# Shaping a minibinder against a winged helix-turn-helix protein

Our target is a winged helix-turn-helix domain-containing protein from unclassified Autographiviridae.

Target sequence: MSQTTTVKNHLQKYGSISPLEAQSNYGVWRLAVCIQRLREGGLDIKTRMKRAPNGAKYAEYKLG

Starting binder sequence: MSPDMLADIVYLFNAFQDALNKKDIKKAQRKLSKLNTIFGPSYADAFAAIGRVLDKAAKAVREGASDRTYNSISEEAIDRLENAIKDFINQ

Predicted complex (target, then binder):
């Protein structure tokens, strides 16, 4: 199963995905690339900027 | 490796990617330096090689290189850093 399909399945099941979830659950290091491919394929995905407990800002991706 | 260290690496790598996508080479260099500190001196040669790729990216930006040329350099930096991360995690 491709990384892009894995991310799509996660989004369809859970509604959102973060970079840490992508790496920890699926070994996906380049989440933004997967999201771009899903958007090109027609999936409506919103980006929300969030802050991790350690202060780092990150993009959370959510089905719109 | 601790969960906090893994999270730091994930977020620093994502910030590095975002910086290069925006052609913010100085920010990419800062994120690389932080990762170098985490990985330690046994990775100094790998990080120096990535640093030279970032110098090449900076030169490409200064010289007004095409997006195709810049994206190729940016991808090499990202690929080298991803490989170093995977190697470090498998220690």
């Amino acid at each position: 199963m491709s990384q892009t399909t894995t991310v799509k399945n996660h989004l369809q099941k859970y509604g959102s995905i973060s970079p840490l979830e992508a790496q920890s659950n699926y070994g996906v290091w380049r989440l933004a690339v997967c999201i771009q491919r899903l958007r090109e394929g027609g999936l409506d995905i919103k980006t929300r900027m969030k802050r991790a407990p350690n202060g780092a800002k990150y993009a959370e991706y959510k089905l719109g | 490796m601790s969960p906090d260290m893994l999270a730091d690496i994930v977020y620093l790598f994502n910030a590095f990617q975002d910086a290069l996508n925006k052609k913010d080479i100085k920010k990419a260099q800062r994120k690389l330096s932080k990762l170098n500190t985490i990985f330690g001196p046994s990775y100094a040669d790998a990080f120096a090689a990535i640093g030279r790729v970032l110098d090449k990216a900076a030169k490409a930006v200064r010289e007004g290189a095409s997006d195709r040329t810049y994206n190729s350099i940016s991808e090499e930096a990202i690929d080298r850093l991803e490989n170093a991360i995977k190697d470090f995690i498998n220690q």

Every structure and every effect on binding we discuss comes from a computational prediction, not a measurement.

## Around the target's Trp29 and Arg30

We begin with the binder mutation Gln17Met, which ranks far better than the starting design. On helix 1, glutamine hydrogen-bonds to the backbone of target Trp29, whereas methionine lies against target Arg30. Arginine's hydrocarbon stem probably suits a flexible, nonpolar neighbour. This mutant becomes the parent sequence, the one we build on and compare against.

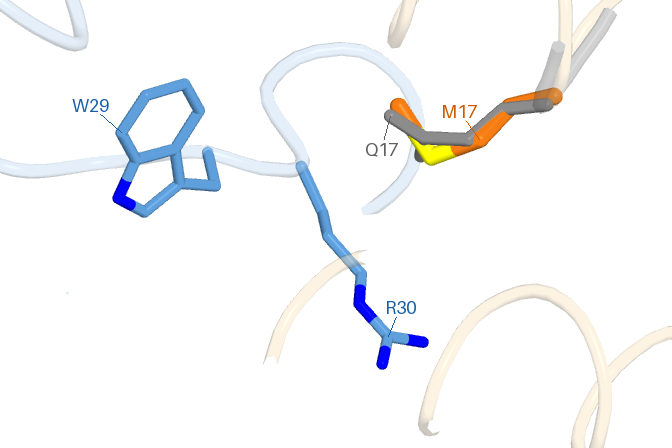
Gln17Met beside target Trp29 and Arg30, with the old side chain in gray, the new one in orange and target residues in blue. The close-ups each come from a single predicted structure, whose polar contacts are dashed; the text follows the consensus of the predictions, so the two can differ.

One helical turn away, Phe13Leu scores far below the parent sequence. Both side chains touch target Trp29, so contact alone is not enough. A flat aromatic ring may fit the tryptophan better than branched leucine does.

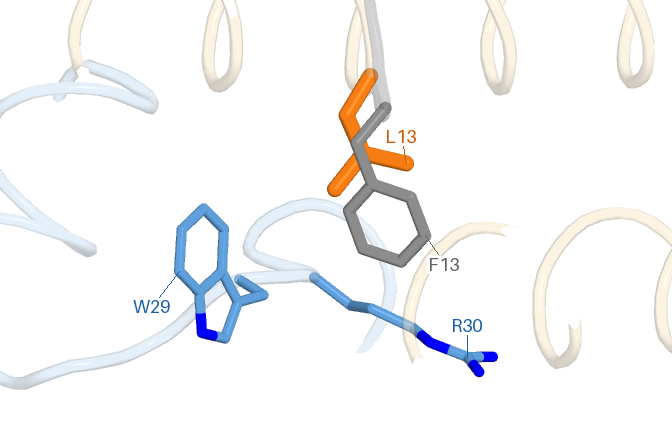
Phe13Leu with target Trp29 and Arg30.

On binder helix 4, Glu82Ala is predicted to diminish binding greatly. Glutamate forms a salt bridge with target Arg30, which alanine cannot do. That loss is a plausible cause, but the mutant's modelled complex is too uncertain to interpret.

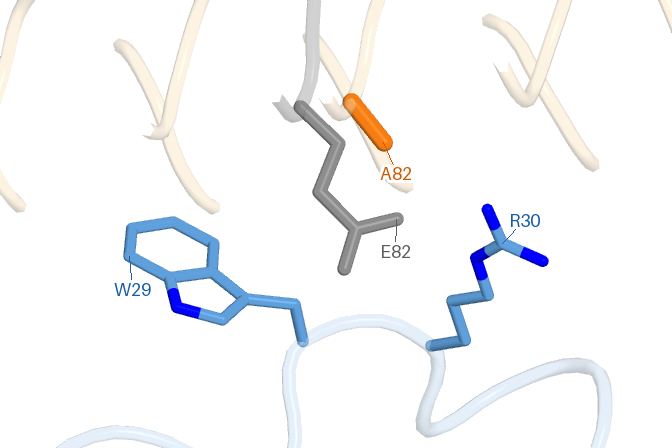
Glu82Ala near target Trp29 and Arg30.

## Along the binder's helices 1 and 4

Leu6Phe, on helix 1, ranks worse. Leucine only grazes target Gln23, Ser24 and Trp29, while phenylalanine settles against target Leu20 and Gln23. The added contact leaves the decline unexplained.

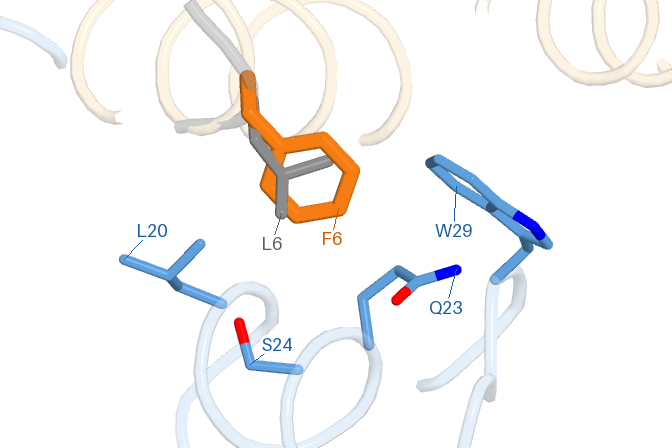
Leu6Phe among target Leu20, Gln23, Ser24 and Trp29.

With Ile9Trp, we expect a much weaker binder. Isoleucine rests against target Trp29, and the mutant cannot be placed reliably on the target. Perhaps there is too little room for so large a ring system.

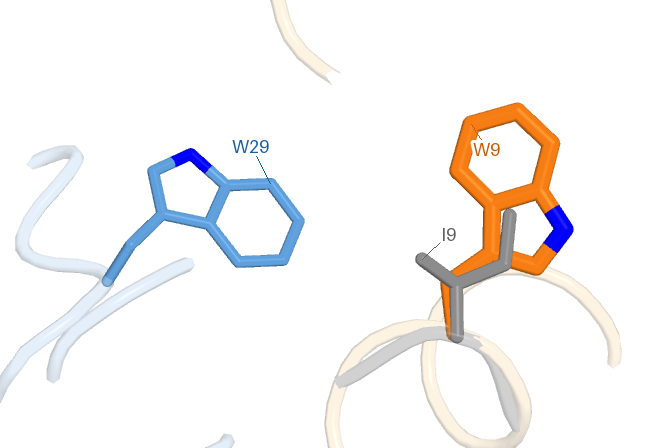
Ile9Trp next to target Trp29.

Back on helix 4, Ile78Gln scores below the parent sequence. Isoleucine's packing against target Arg30 gives way to a backbone hydrogen bond with the same residue. That bond seems a poor exchange for nonpolar surface beside the arginine.

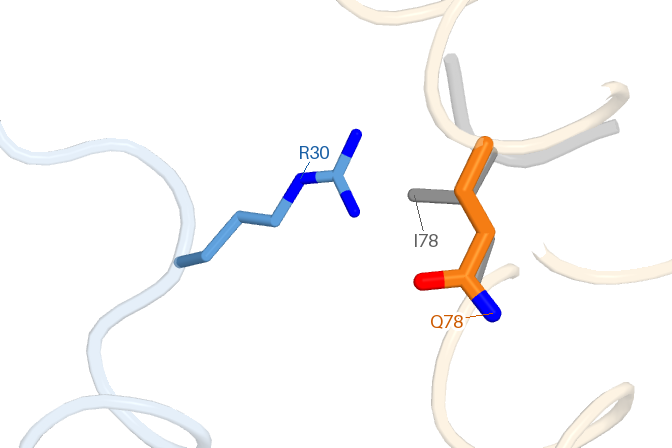
Ile78Gln and target Arg30.

Val10Phe, on helix 1, ranks far worse. Valine nestles among target Pro19, Leu20, Gln23 and Trp29, and phenylalanine keeps only Gln23 and Trp29. Binder Ala7, Asp8 and Tyr11 also let go of target Leu20, Asn54 and Ala56, respectively. In return, binder Tyr11 reaches target Pro19, and binder Asn14 hydrogen-bonds to the target's Tyr61 and Ala32 backbone. The bulky ring probably shifts the helix out of a snug fit.

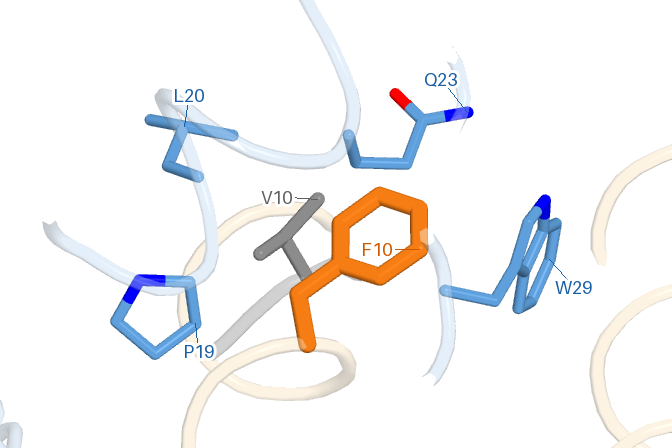
Val10Phe among target Pro19, Leu20, Gln23 and Trp29.

Next door, Tyr11Val is predicted to diminish binding sharply. Tyrosine spans from Leu20 on a target helix to Ala52, Ala56 and Tyr58 on the target's strands. Valine retains just Ala56 and Tyr58, and is apparently too short to bridge the two surfaces.

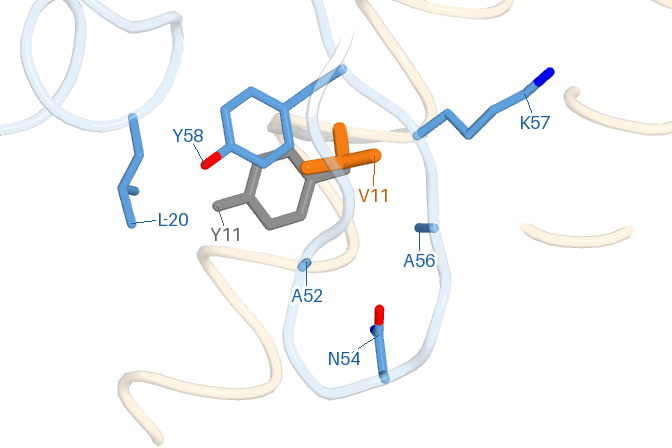
Tyr11Val with target Leu20, Ala52, Ala56, Tyr58 and their neighbours.

Returning to position 9, we find that Ile9Phe ranks worse. Like isoleucine, the ring touches target Trp29, and binder Leu6 now joins it there. The penalty is smaller than with tryptophan, which fits the idea that extra bulk is unwelcome here.

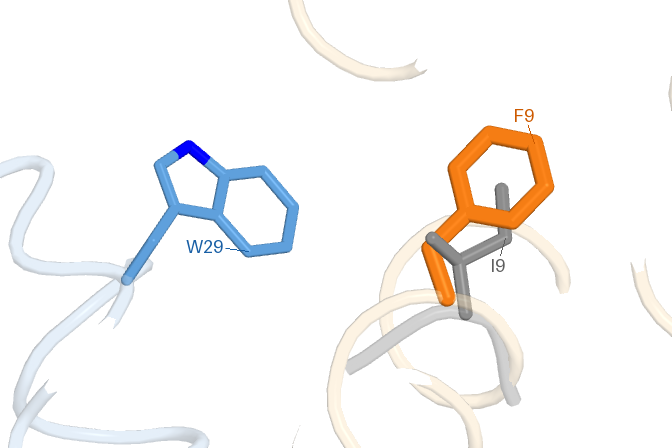
Ile9Phe beside target Trp29.

The Asp8Leu mutant is expected to be a weaker binder. Aspartate hydrogen-bonds to Asn54 in a target loop, which leucine merely brushes. The asparagine's amide likely prefers a polar partner.

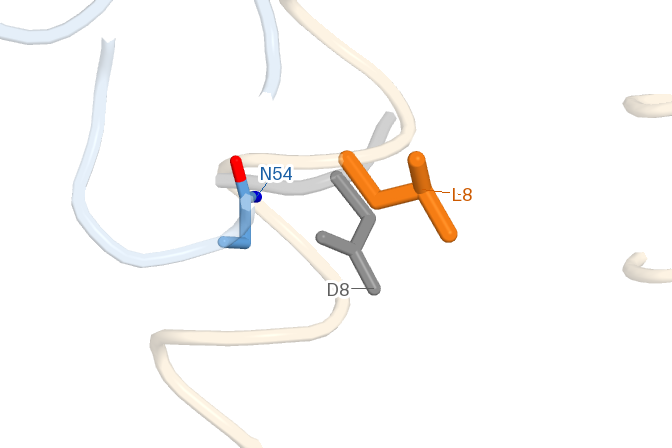
Asp8Leu and target Asn54.

## The rim of the target's Trp29–Arg30 loop

Phe13Met scores far below the parent sequence. Where phenylalanine leans on target Trp29, methionine hardly makes contact. Taken with the leucine mutant, this suggests that position 13 needs the ring's shape as well as its hydrophobicity.

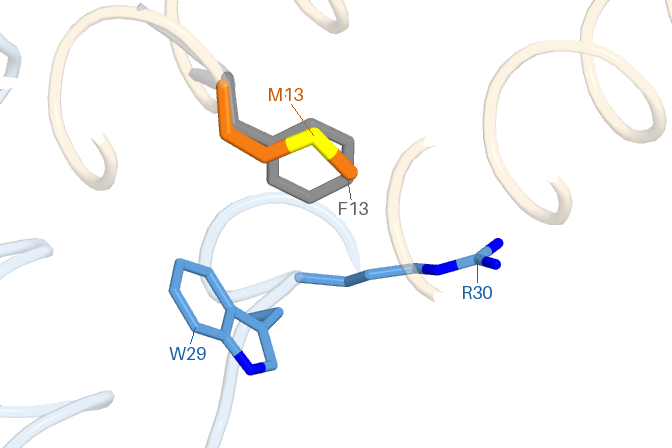
Phe13Met near target Trp29 and Arg30.

Glu75Asp, on helix 4, ranks about level with the parent sequence. Glutamate's salt bridge to target Arg30 disappears, and the shorter aspartate finds no lasting partner on the target. This bridge looks dispensable, perhaps because binder Asp79 and Glu82 also pair with that arginine. We keep Glu75.

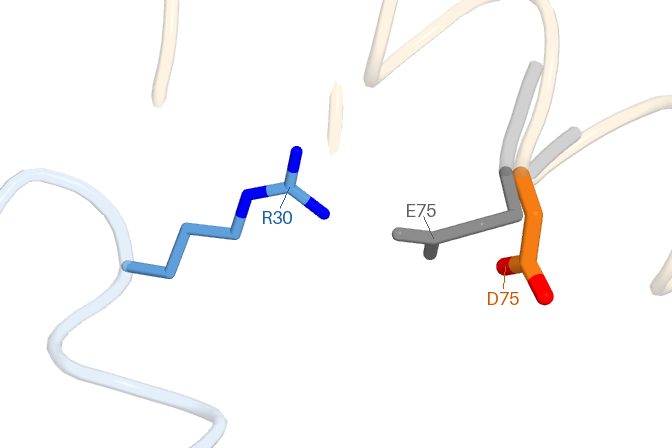
Glu75Asp with target Arg30.

Further along that helix, Lys86Tyr ranks far worse. Lysine only skims target Trp29, while tyrosine lies against it, and binder Leu6 gains contact with target Gln23 and Trp29. These contacts do not account for the drop.

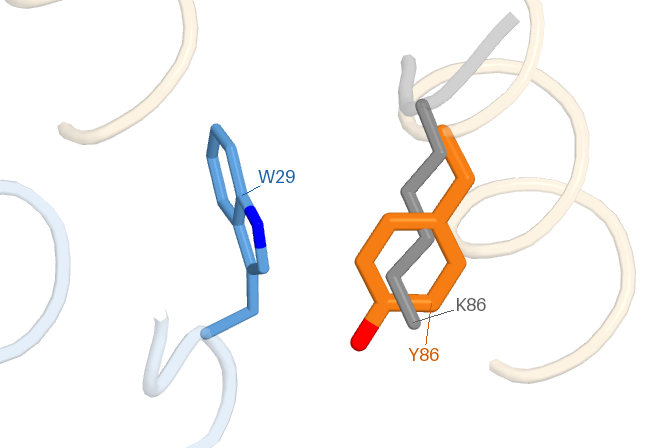
Lys86Tyr next to target Trp29.

## Across the target's Pro19, Trp29 and Ala32 region

Asn14Asp, on helix 1, is predicted to boost binding. Aspartate keeps asparagine's contact with target Pro19, touches and hydrogen-bonds to target Tyr61, and hydrogen-bonds to the backbone of target Ala32. A carboxylate is a strong acceptor, which may suit these donors.

Around it, binder Met17 and Asn21 engage target Ala32, and binder Tyr11 trades target Ala52 for Pro19. Binder Val10 loses target Leu20, and binder Glu75 loses its salt bridge. Asn14Asp joins Gln17Met in the parent sequence.

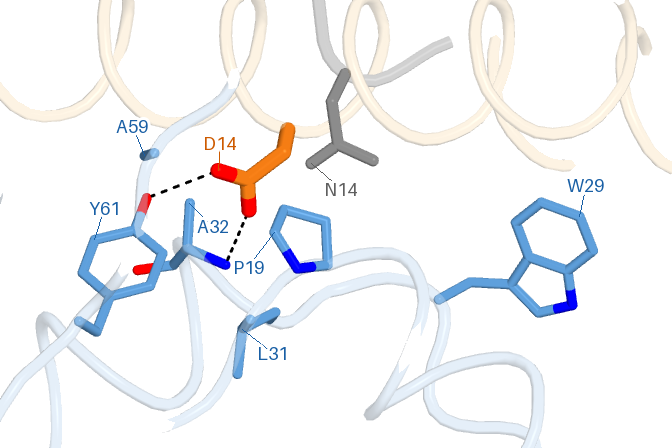
Asn14Asp among target residues including Pro19, Ala32 and Tyr61.

Ile89Tyr, on helix 4, scores below this updated parent sequence. Either side chain touches target Trp29, and the mutant adds contacts from binder Leu6 to that tryptophan and from binder Phe13 to target Arg30. The cause is unclear, though a compact side chain may simply fit better.

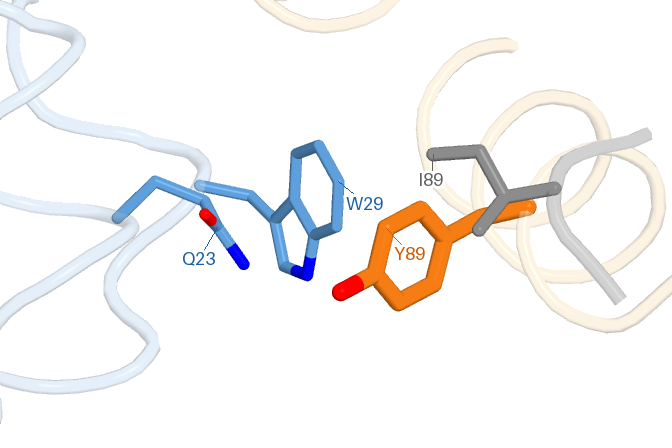
Ile89Tyr near target Gln23 and Trp29.

Tyr11Phe is expected to give a much weaker binder. Without its hydroxyl, the ring keeps target Leu20 and Tyr58 but leaves Pro19 for Ala52 and Ala56. Binder Val10 and Glu75 recover their earlier contacts. Meanwhile, binder Asp14 stops packing against target Tyr61, binder Asn21 loses its bond to target Ala32, and binder Lys86 parts from target Trp29. We see no hydrogen bond from the hydroxyl to the target, so it may help indirectly, by setting how the binder sits.

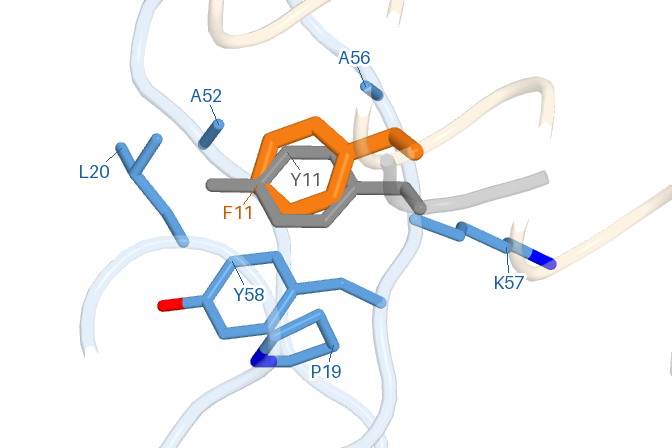
Tyr11Phe with target Pro19, Leu20, Ala52, Ala56, Lys57 and Tyr58.

Ile78Tyr ranks better than the parent sequence. Tyrosine preserves isoleucine's contact with target Arg30 and extends to target Val33. Binder Phe13 now touches that arginine too, while binder Glu82 moves its packing from Arg30 to target Trp29 and keeps its salt bridge. A broad ring plausibly covers the arginine better than isoleucine or glutamine can. We carry this mutation forward.

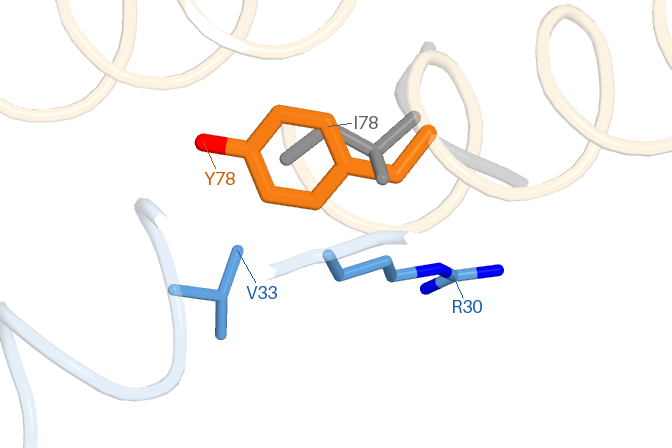
Ile78Tyr beside target Arg30 and Val33.

## The whole interface

Our best design combines Asn14Asp, Gln17Met and Ile78Tyr. It scores far above the starting design, and its interface is predicted with confidence.

Final binder sequence: MSPDMLADIVYLFDAFMDALNKKDIKKAQRKLSKLNTIFGPSYADAFAAIGRVLDKAAKAVREGASDRTYNSISEEAYDRLENAIKDFINQ

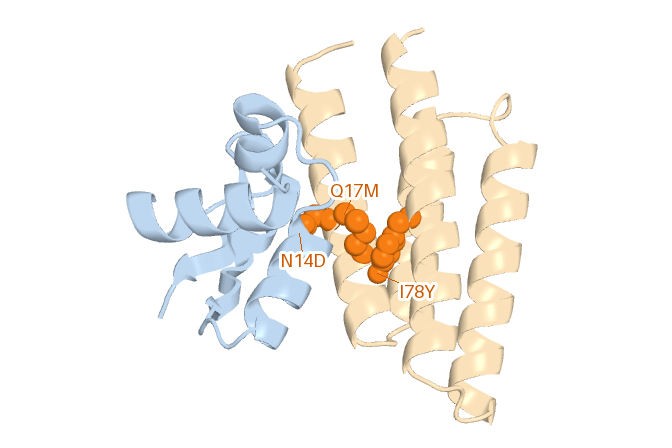
The final complex, with the target in pale blue, the binder in pale orange and the side chains of Asp14, Met17 and Tyr78 as orange spheres.

So what does this target want? Around its Arg30, the predictions favor both packing and negative charge from the binder: flexible, nonpolar Met17, aromatic Tyr78 and acidic Glu82. Binder Asp79 also forms a salt bridge but is untested. Against the target's Trp29, they favor a phenyl ring at binder position 13 and compact, branched hydrophobic side chains at 9, 10 and 89.

On the rest of binder helix 1, they favor tyrosine at 11, hydroxyl included, to span target Pro19, Leu20 and Tyr58. They also favor aspartates at 8 and 14, accepting hydrogen bonds from the target's Asn54, Tyr61 and Ala32 backbone.

They disfavor trimming the aromatic side chains at binder positions 11 and 13, removing the carboxylates at 8 and 82, and adding rings at 6, 9, 10, 86 or 89. Several of those rings bring new contacts and still rank worse, so added contact alone is a poor guide on this surface.